# Mutating a minibinder against a CYTH domain protein

A phenylalanine on one of the target's strands marks this site, with leucines, valines and an isoleucine around it and a polar loop nearby. The target is a CYTH domain-containing protein from Bacteroidota, and the binder is a 93-residue helical miniprotein.

Target sequence: MRPFEIKFDFPVASSELKISLNAIAELHHSEPYYRVRDFSLTNGEKNNEHHSVLPDQEIKRIKRNGSYVWVHKDSERESDLSIAIGAGIESRIPKQELNKS

Starting binder: MEEEEYEEKKKYVKLVVALVKALAEGKEIDDEEREVIKDLAEALIDVLKDIVKDDEEFREMAKEALREVSEKPKDREDVREQKEKLKKIVLGN

Folding the sequences together gives this model.
Amino acid sequence: MRPFEIKFDFPVASSELKISLNAIAELHHSEPYYRVRDFSLTNGEKNNEHHSVLPDQEIKRIKRNGSYVWVHKDSERESDLSIAIGAGIESRIPKQELNKS
Amino acid sequence: MEEEEYEEKKKYVKLVVALVKALAEGKEIDDEEREVIKDLAEALIDVLKDIVKDDEEFREMAKEALREVSEKPKDREDVREQKEKLKKIVLGN
Repeated sequence: MRPFEIKFDFPVASSELKISLNAIAELHHSEPYYRVRDFSLTNGEKNNEHHSVLPDQEIKRIKRNGSYVWVHKDSERESDLSIAIGAGIESRIPKQELNKS
Repeated sequence: MEEEEYEEKKKYVKLVVALVKALAEGKEIDDEEREVIKDLAEALIDVLKDIVKDDEEFREMAKEALREVSEKPKDREDVREQKEKLKKIVLGN
């Protein structure tokens, strides 16, 4: 219900390099998906332009083939971004709460 | 100069190069994923611009790394634009 901050690492292709990001996640009031907004580079505090580095994302956690995956809300596609954001949400919310939505 | 600070700046250069290469080489990336990678590359290039402006030693290192993202005739226009932005910041400053 309340918005909360997440941190996550976005993988760069098949490289060992990762981009660390912060964002604000919020569970939608009536549907089981998260709106994620206000993306910033974790170490980019000097560039606080009040502009998100990525467009708002809508992702949800669904059960697929016996396990849970994080996908984009409309396409239900799994992507590097949805996986990374999902990991950030899971670090903030216990599985018991995740399974209620 | 702190060695930890220099290594963090160097990581930004490596990240920008990796993202631009992913855009150039990732023919199988759908449009949504391309836009994410492009948005991240632009954000990192903006950070790099500030670093390069104030640090001559770092700028010389960035010039060396820039050679990995040479322009190619087959580059898509969005890839060309990112490479040009990067070159202007590193070479034209």

In the starting model, binder L15 and L19 on helix 1 and V36, L40, A43 and L44 on helix 2 cover the hydrophobic patch, including that phenylalanine, target F10. All structures and outcomes here are computed predictions, not measurements. Each mutant is made from, and compared with, the working design, meaning the best so far.

## E32Q, D39F and V47M

Under E32Q, D39F and V47M, predicted affinity goes down. All three sit on helix 2. Q32 gains a hydrogen bond to target H72, F39 packs against target P55, and M47 only grazes target N48. Meanwhile, binder L40 loses target L21 and binder L44 loses target I19. Those hydrophobic losses may outweigh the gains, though no single mutation can be blamed.

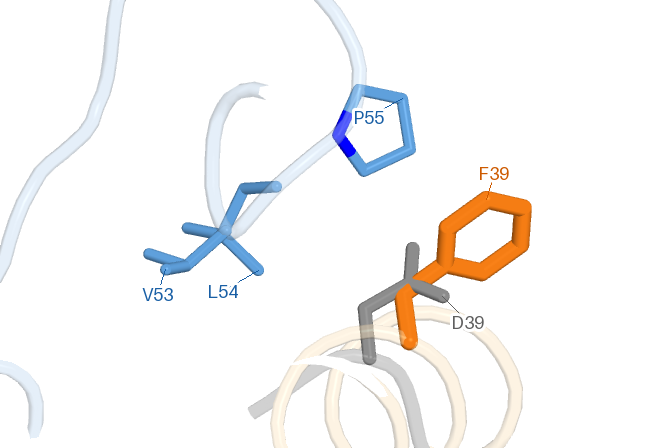
D39F beside target V53, L54 and P55, with the old side chain gray, the new one orange and target residues blue. Here and below, any dashes link polar atoms that lie close in one sampled model; the text counts only contacts that most of the models share.

## Y12L, D30T and L40V

Binding after Y12L, D30T and L40V is predicted to be much weaker, with no reliable placement of the binder. Beforehand, Y12 on helix 1 brushes target N43, loop residue D30 forms a salt bridge with target R77, and L40 contacts target F10, I19, L21 and L54. Removing the charge or shortening that central leucine could each be costly.

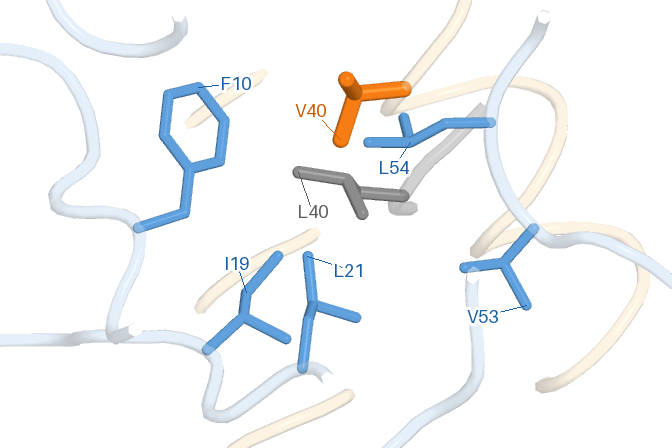
L40V among target F10, I19, L21, V53 and L54.

## L40I

The computed verdict on L40I is an impaired binder. Isoleucine keeps target F10 and I19 but loses L21 and L54, and binder L44 also comes off target I19. The two side chains are equally large and similarly greasy, so shape is the likely issue: isoleucine branches closer to the backbone and fills the space differently.

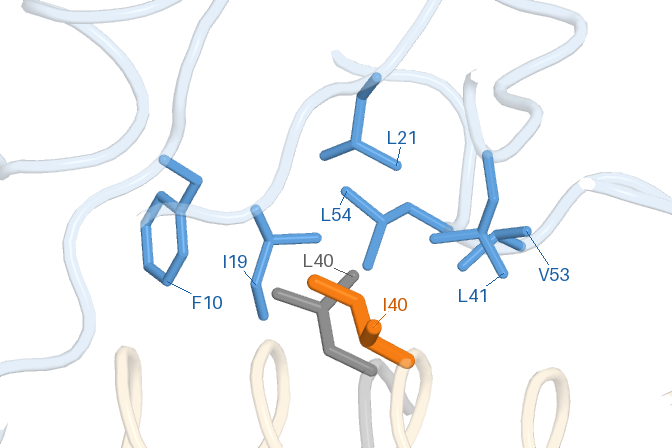
L40I with target F10, I19, L21, L41, V53 and L54.

## D39N

With D39N, modelled affinity holds steady. Aspartate and asparagine both just skim target V53, L54 and P55. The swap removes a charge while keeping the size, which suggests the charge matters little here.

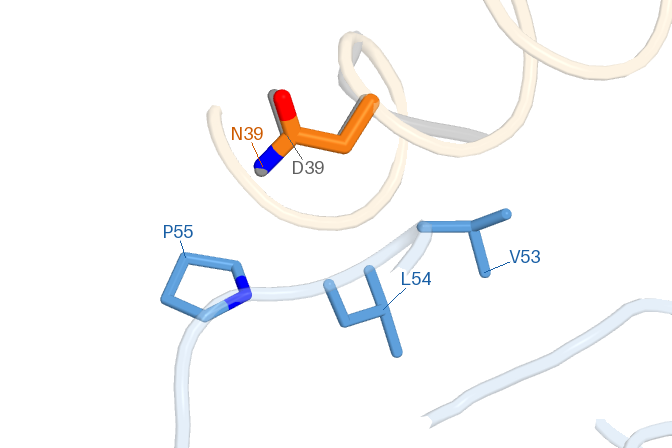
D39N next to target V53, L54 and P55.

## A18L

Predicted binding after A18L is weaker. The alanine on helix 1 hardly reaches target V12 and L17, whereas leucine packs against both. That looks like good hydrophobic matching, so the contacts don't explain the drop.

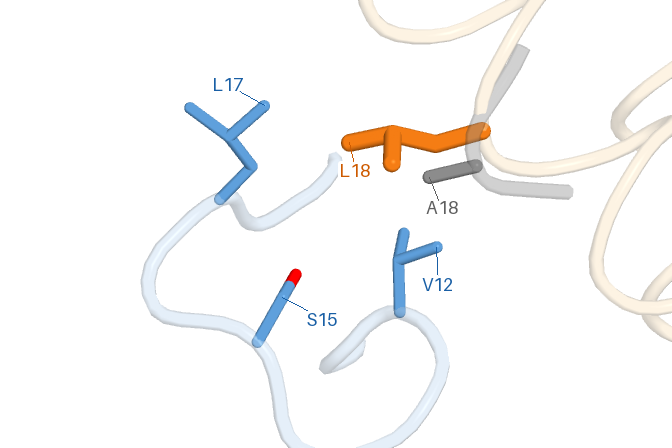
A18L near target V12, S15 and L17.

## E8R

E8R comes out as an equivalent binder in the prediction. The helix 1 glutamate only brushes target N43, while arginine makes a salt bridge with target E45, and binder Y12 settles against target N43. Exposed charges are already well solvated, which may be why pairing them adds so little.

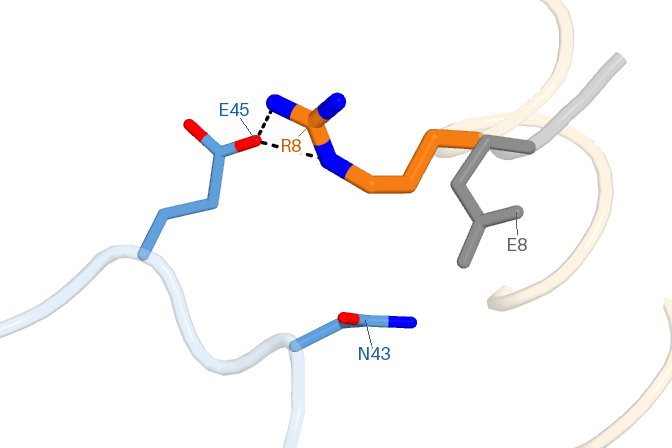
E8R with target N43 and E45.

## D50T

Under D50T, expected affinity stays about level. On helix 2, threonine turns a glancing contact with target N47 into a hydrogen bond, and binder Y12 gains packing and a hydrogen bond to the backbone of target G44. These bonds may simply replace ones to water. The working design is still the starting sequence.

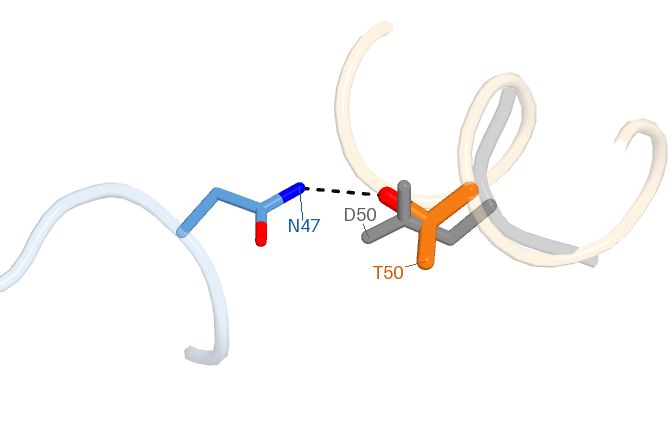
D50T beside target N47.

## A41I

Binding after A41I is predicted to be stronger. Neither side chain at this helix 2 position makes steady contact with the target, and binder L44 actually loses target I19 and L41, so the contacts don't account for the gain. An effect on the binder's own packing is possible.

A41I enters the working design. In its model, binder D39 rests against target L54, and binder Y12 hydrogen-bonds to the backbone of target G44.

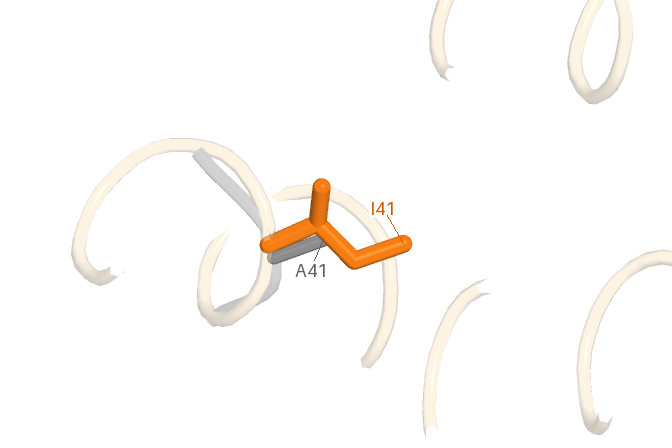
A41I, with no target residue close enough to draw.

## V36N

The prediction for V36N is a severely impaired binder, with no trustworthy docked structure. The helix 2 valine packs against target F10 and L81. Asparagine is similar in size, but its amide needs hydrogen-bond partners that those side chains cannot supply. Since this is a lone mutation, it is good evidence that the position wants a nonpolar residue.

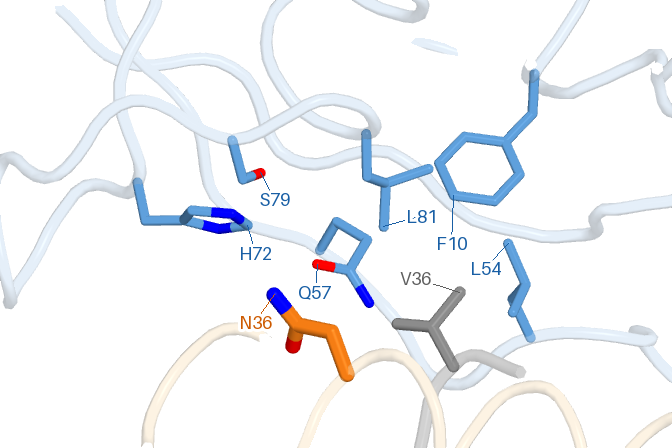
V36N amid target F10, L54, Q57, H72, S79 and L81.

## D39E

With D39E, predicted affinity falls sharply, and the complex cannot be modelled with confidence. Glutamate keeps the charge and adds just one methylene. Aspartate already lies against target L54 and the same-sized asparagine was tolerated earlier, so the extra length may push a carboxylate into a tight, greasy spot.

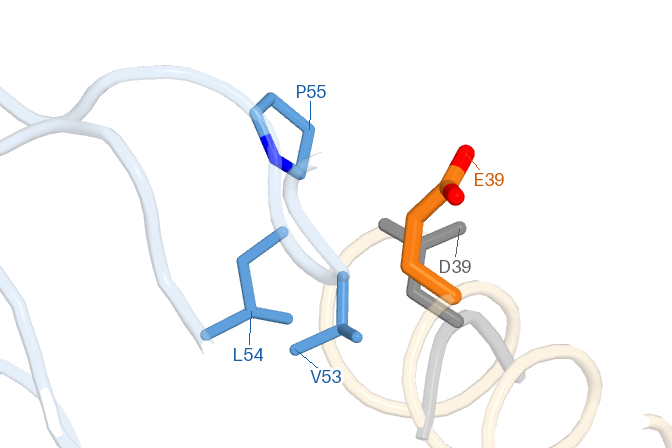
D39E alongside target V53, L54 and P55.

## Y12L, D30Y and D39I

Modelled binding after Y12L, D30Y and D39I is far weaker, and the binder's position becomes uncertain. Leucine cannot make the tyrosine's hydrogen bond to target G44, Y30 cannot form the salt bridge with target R77, and I39 puts a branched side chain by target L54. Both mutants that change binder Y12 and D30 fare badly, but neither residue is tested alone.

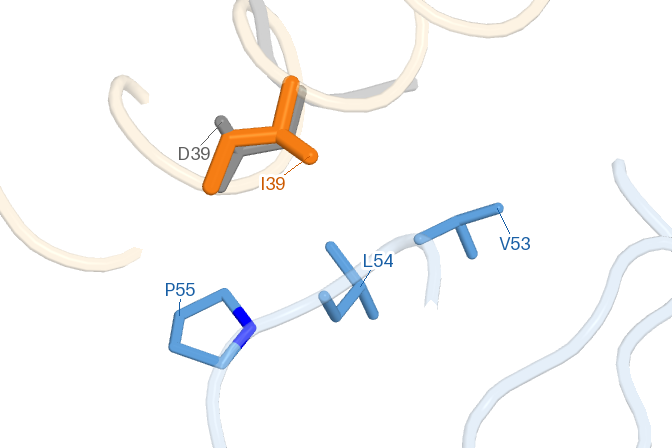
D39I against target V53, L54 and P55.

## L19F

L19F is predicted to be an equivalent binder. Phenylalanine on helix 1 keeps the leucine's contacts with target V12 and I19 and adds F10. Binder L44 regains target I19, while binder L15 loses target L17. The ring seems to fit, but mostly redistributes the packing, so the working design keeps leucine.

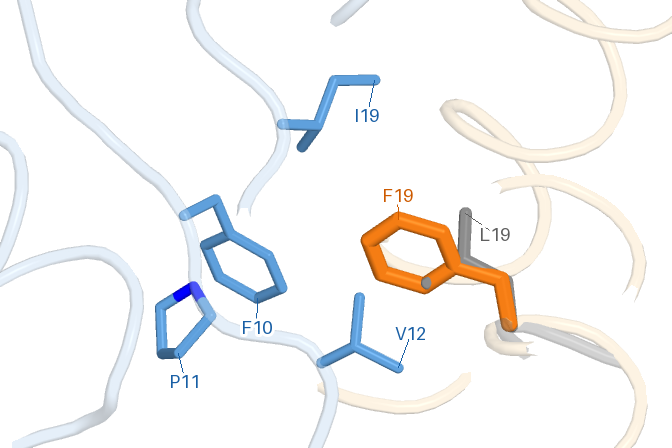
L19F with target F10, P11, V12 and I19.

## V47E

Under V47E, computed affinity goes up. The helix 2 valine scarcely meets target L41 and N47. Glutamate lies along target G44 and E45 and hydrogen-bonds to the E45 backbone. Binder L44 also recovers target L41, though binder V36 loses target L81.

Placing one glutamate near another looks unfavorable, but a carboxylate is a good acceptor for a loop's backbone NH, and that fit probably outweighs the repulsion. V47E joins A41I in the working design.

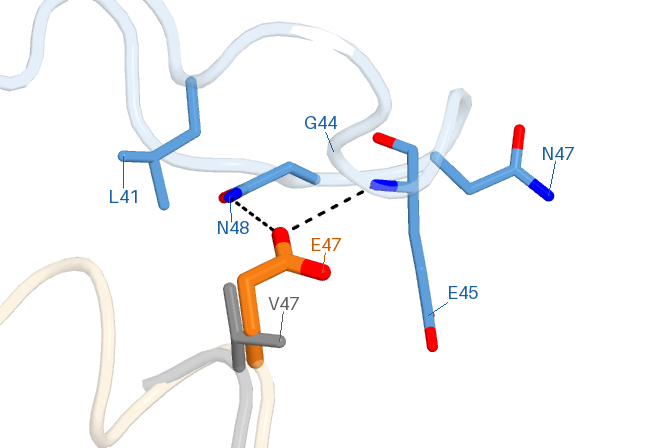
V47E near target L41, G44, E45, N47 and N48.

## E2S, L15A and D39A

Binding after E2S, L15A and D39A is expected to be stronger. Position 2, by the binder's N-terminus, makes no steady target contact either way. A15 keeps target I19 and trades target L17 for V12, and A39 still touches target L54 without carrying a charge there.

Other contacts shift too. Binder K11, Y12 and V36 pick up target L17, I19 and L81, respectively. Binder L19 and L40 lose target I19, and binder V36 loses target F10. Smaller side chains may let the helices settle differently, but the credit belongs to the set, and all three mutations are carried forward.

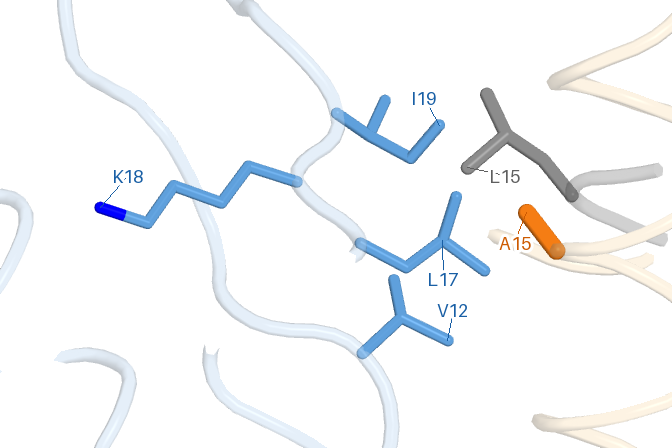
L15A among target V12, L17, K18 and I19.

## E64K

The modelled verdict on E64K is an equivalent binder. This helix 3 position has no steady target contact with either charge, so little effect is understandable. The mutation is not kept.

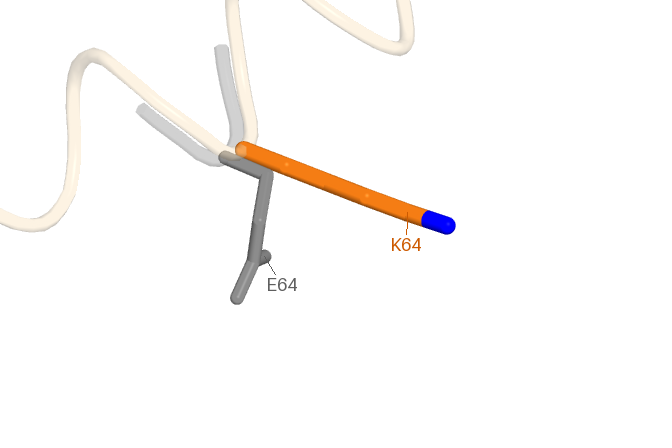
E64K, with no target residue within drawing range.

## A18L, E28D and E64K

Under A18L, E28D and E64K, predicted affinity holds steady. Alanine 18 of the binder only grazes target V12 and A13, while leucine again packs against target V12 and L17. Loop position 28 and position 64 still make no steady contact. Binder K9 loses its salt bridge with target E45, and binder V36 loses target L54.

The earlier A18L penalty is absent, perhaps because of the changed background or the accompanying mutations, but there is no gain either. The working design stays as it is.

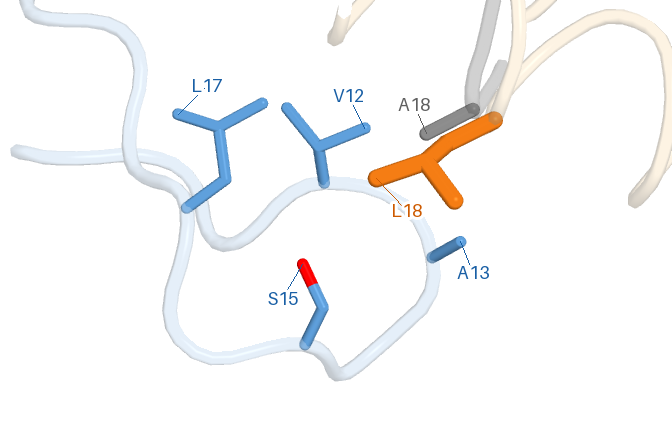
A18L beside target V12, A13, S15 and L17.

## The final design

The best design overall carries E2S, L15A, D39A, A41I and V47E. It is predicted to bind far better than the start, with a confidently modelled interface.

Final binder: MSEEEYEEKKKYVKAVVALVKALAEGKEIDDEEREVIKALIEALIDELKDIVKDDEEFREMAKEALREVSEKPKDREDVREQKEKLKKIVLGN

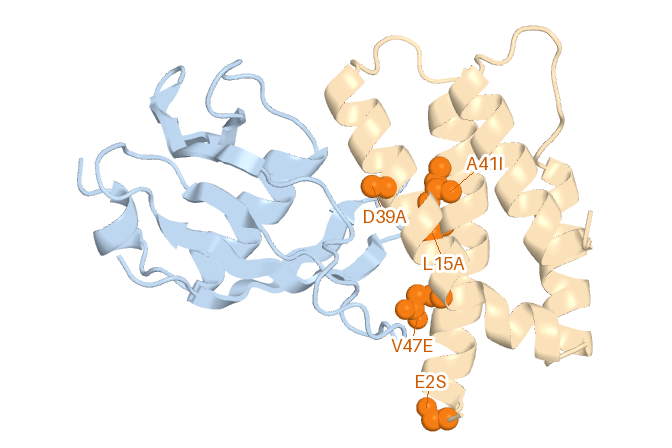
The whole final complex, with the target pale blue, the binder pale orange and side chains that differ from the start as orange spheres.

## What this target wants

The predictions favor a well-fitted hydrophobic face on helix 2. Keep a nonpolar residue such as valine at binder position 36, against target L54 and L81, and leucine rather than isoleucine at 40, against target F10. Binder A43 and L44 extend that face over target V53 and L41. Position 39 does best with something small: alanine in the final design, with aspartate or asparagine tolerated.

On helix 1, binder Y12, A15 and L19 cover target V12 and I19, with phenylalanine also acceptable at 19. Binder K11 lies against target L17 and hydrogen-bonds to the backbone of target K18.

At the polar loop, the models favor glutamate at binder position 47, which bonds to the backbone of target E45 and K46. Binder K9 and D50 flank it with salt bridges to those same two residues, respectively. Isoleucine at binder position 41 is favored too, for reasons the interface doesn't reveal.

The predictions argue against asparagine at binder position 36, glutamate at 39 and extra bulk at 18, and call for caution in replacing binder Y12 and D30 together. An added salt bridge, hydrogen bond or hydrophobic contact often brings no predicted gain, so judge each by what happens to the rest of the interface.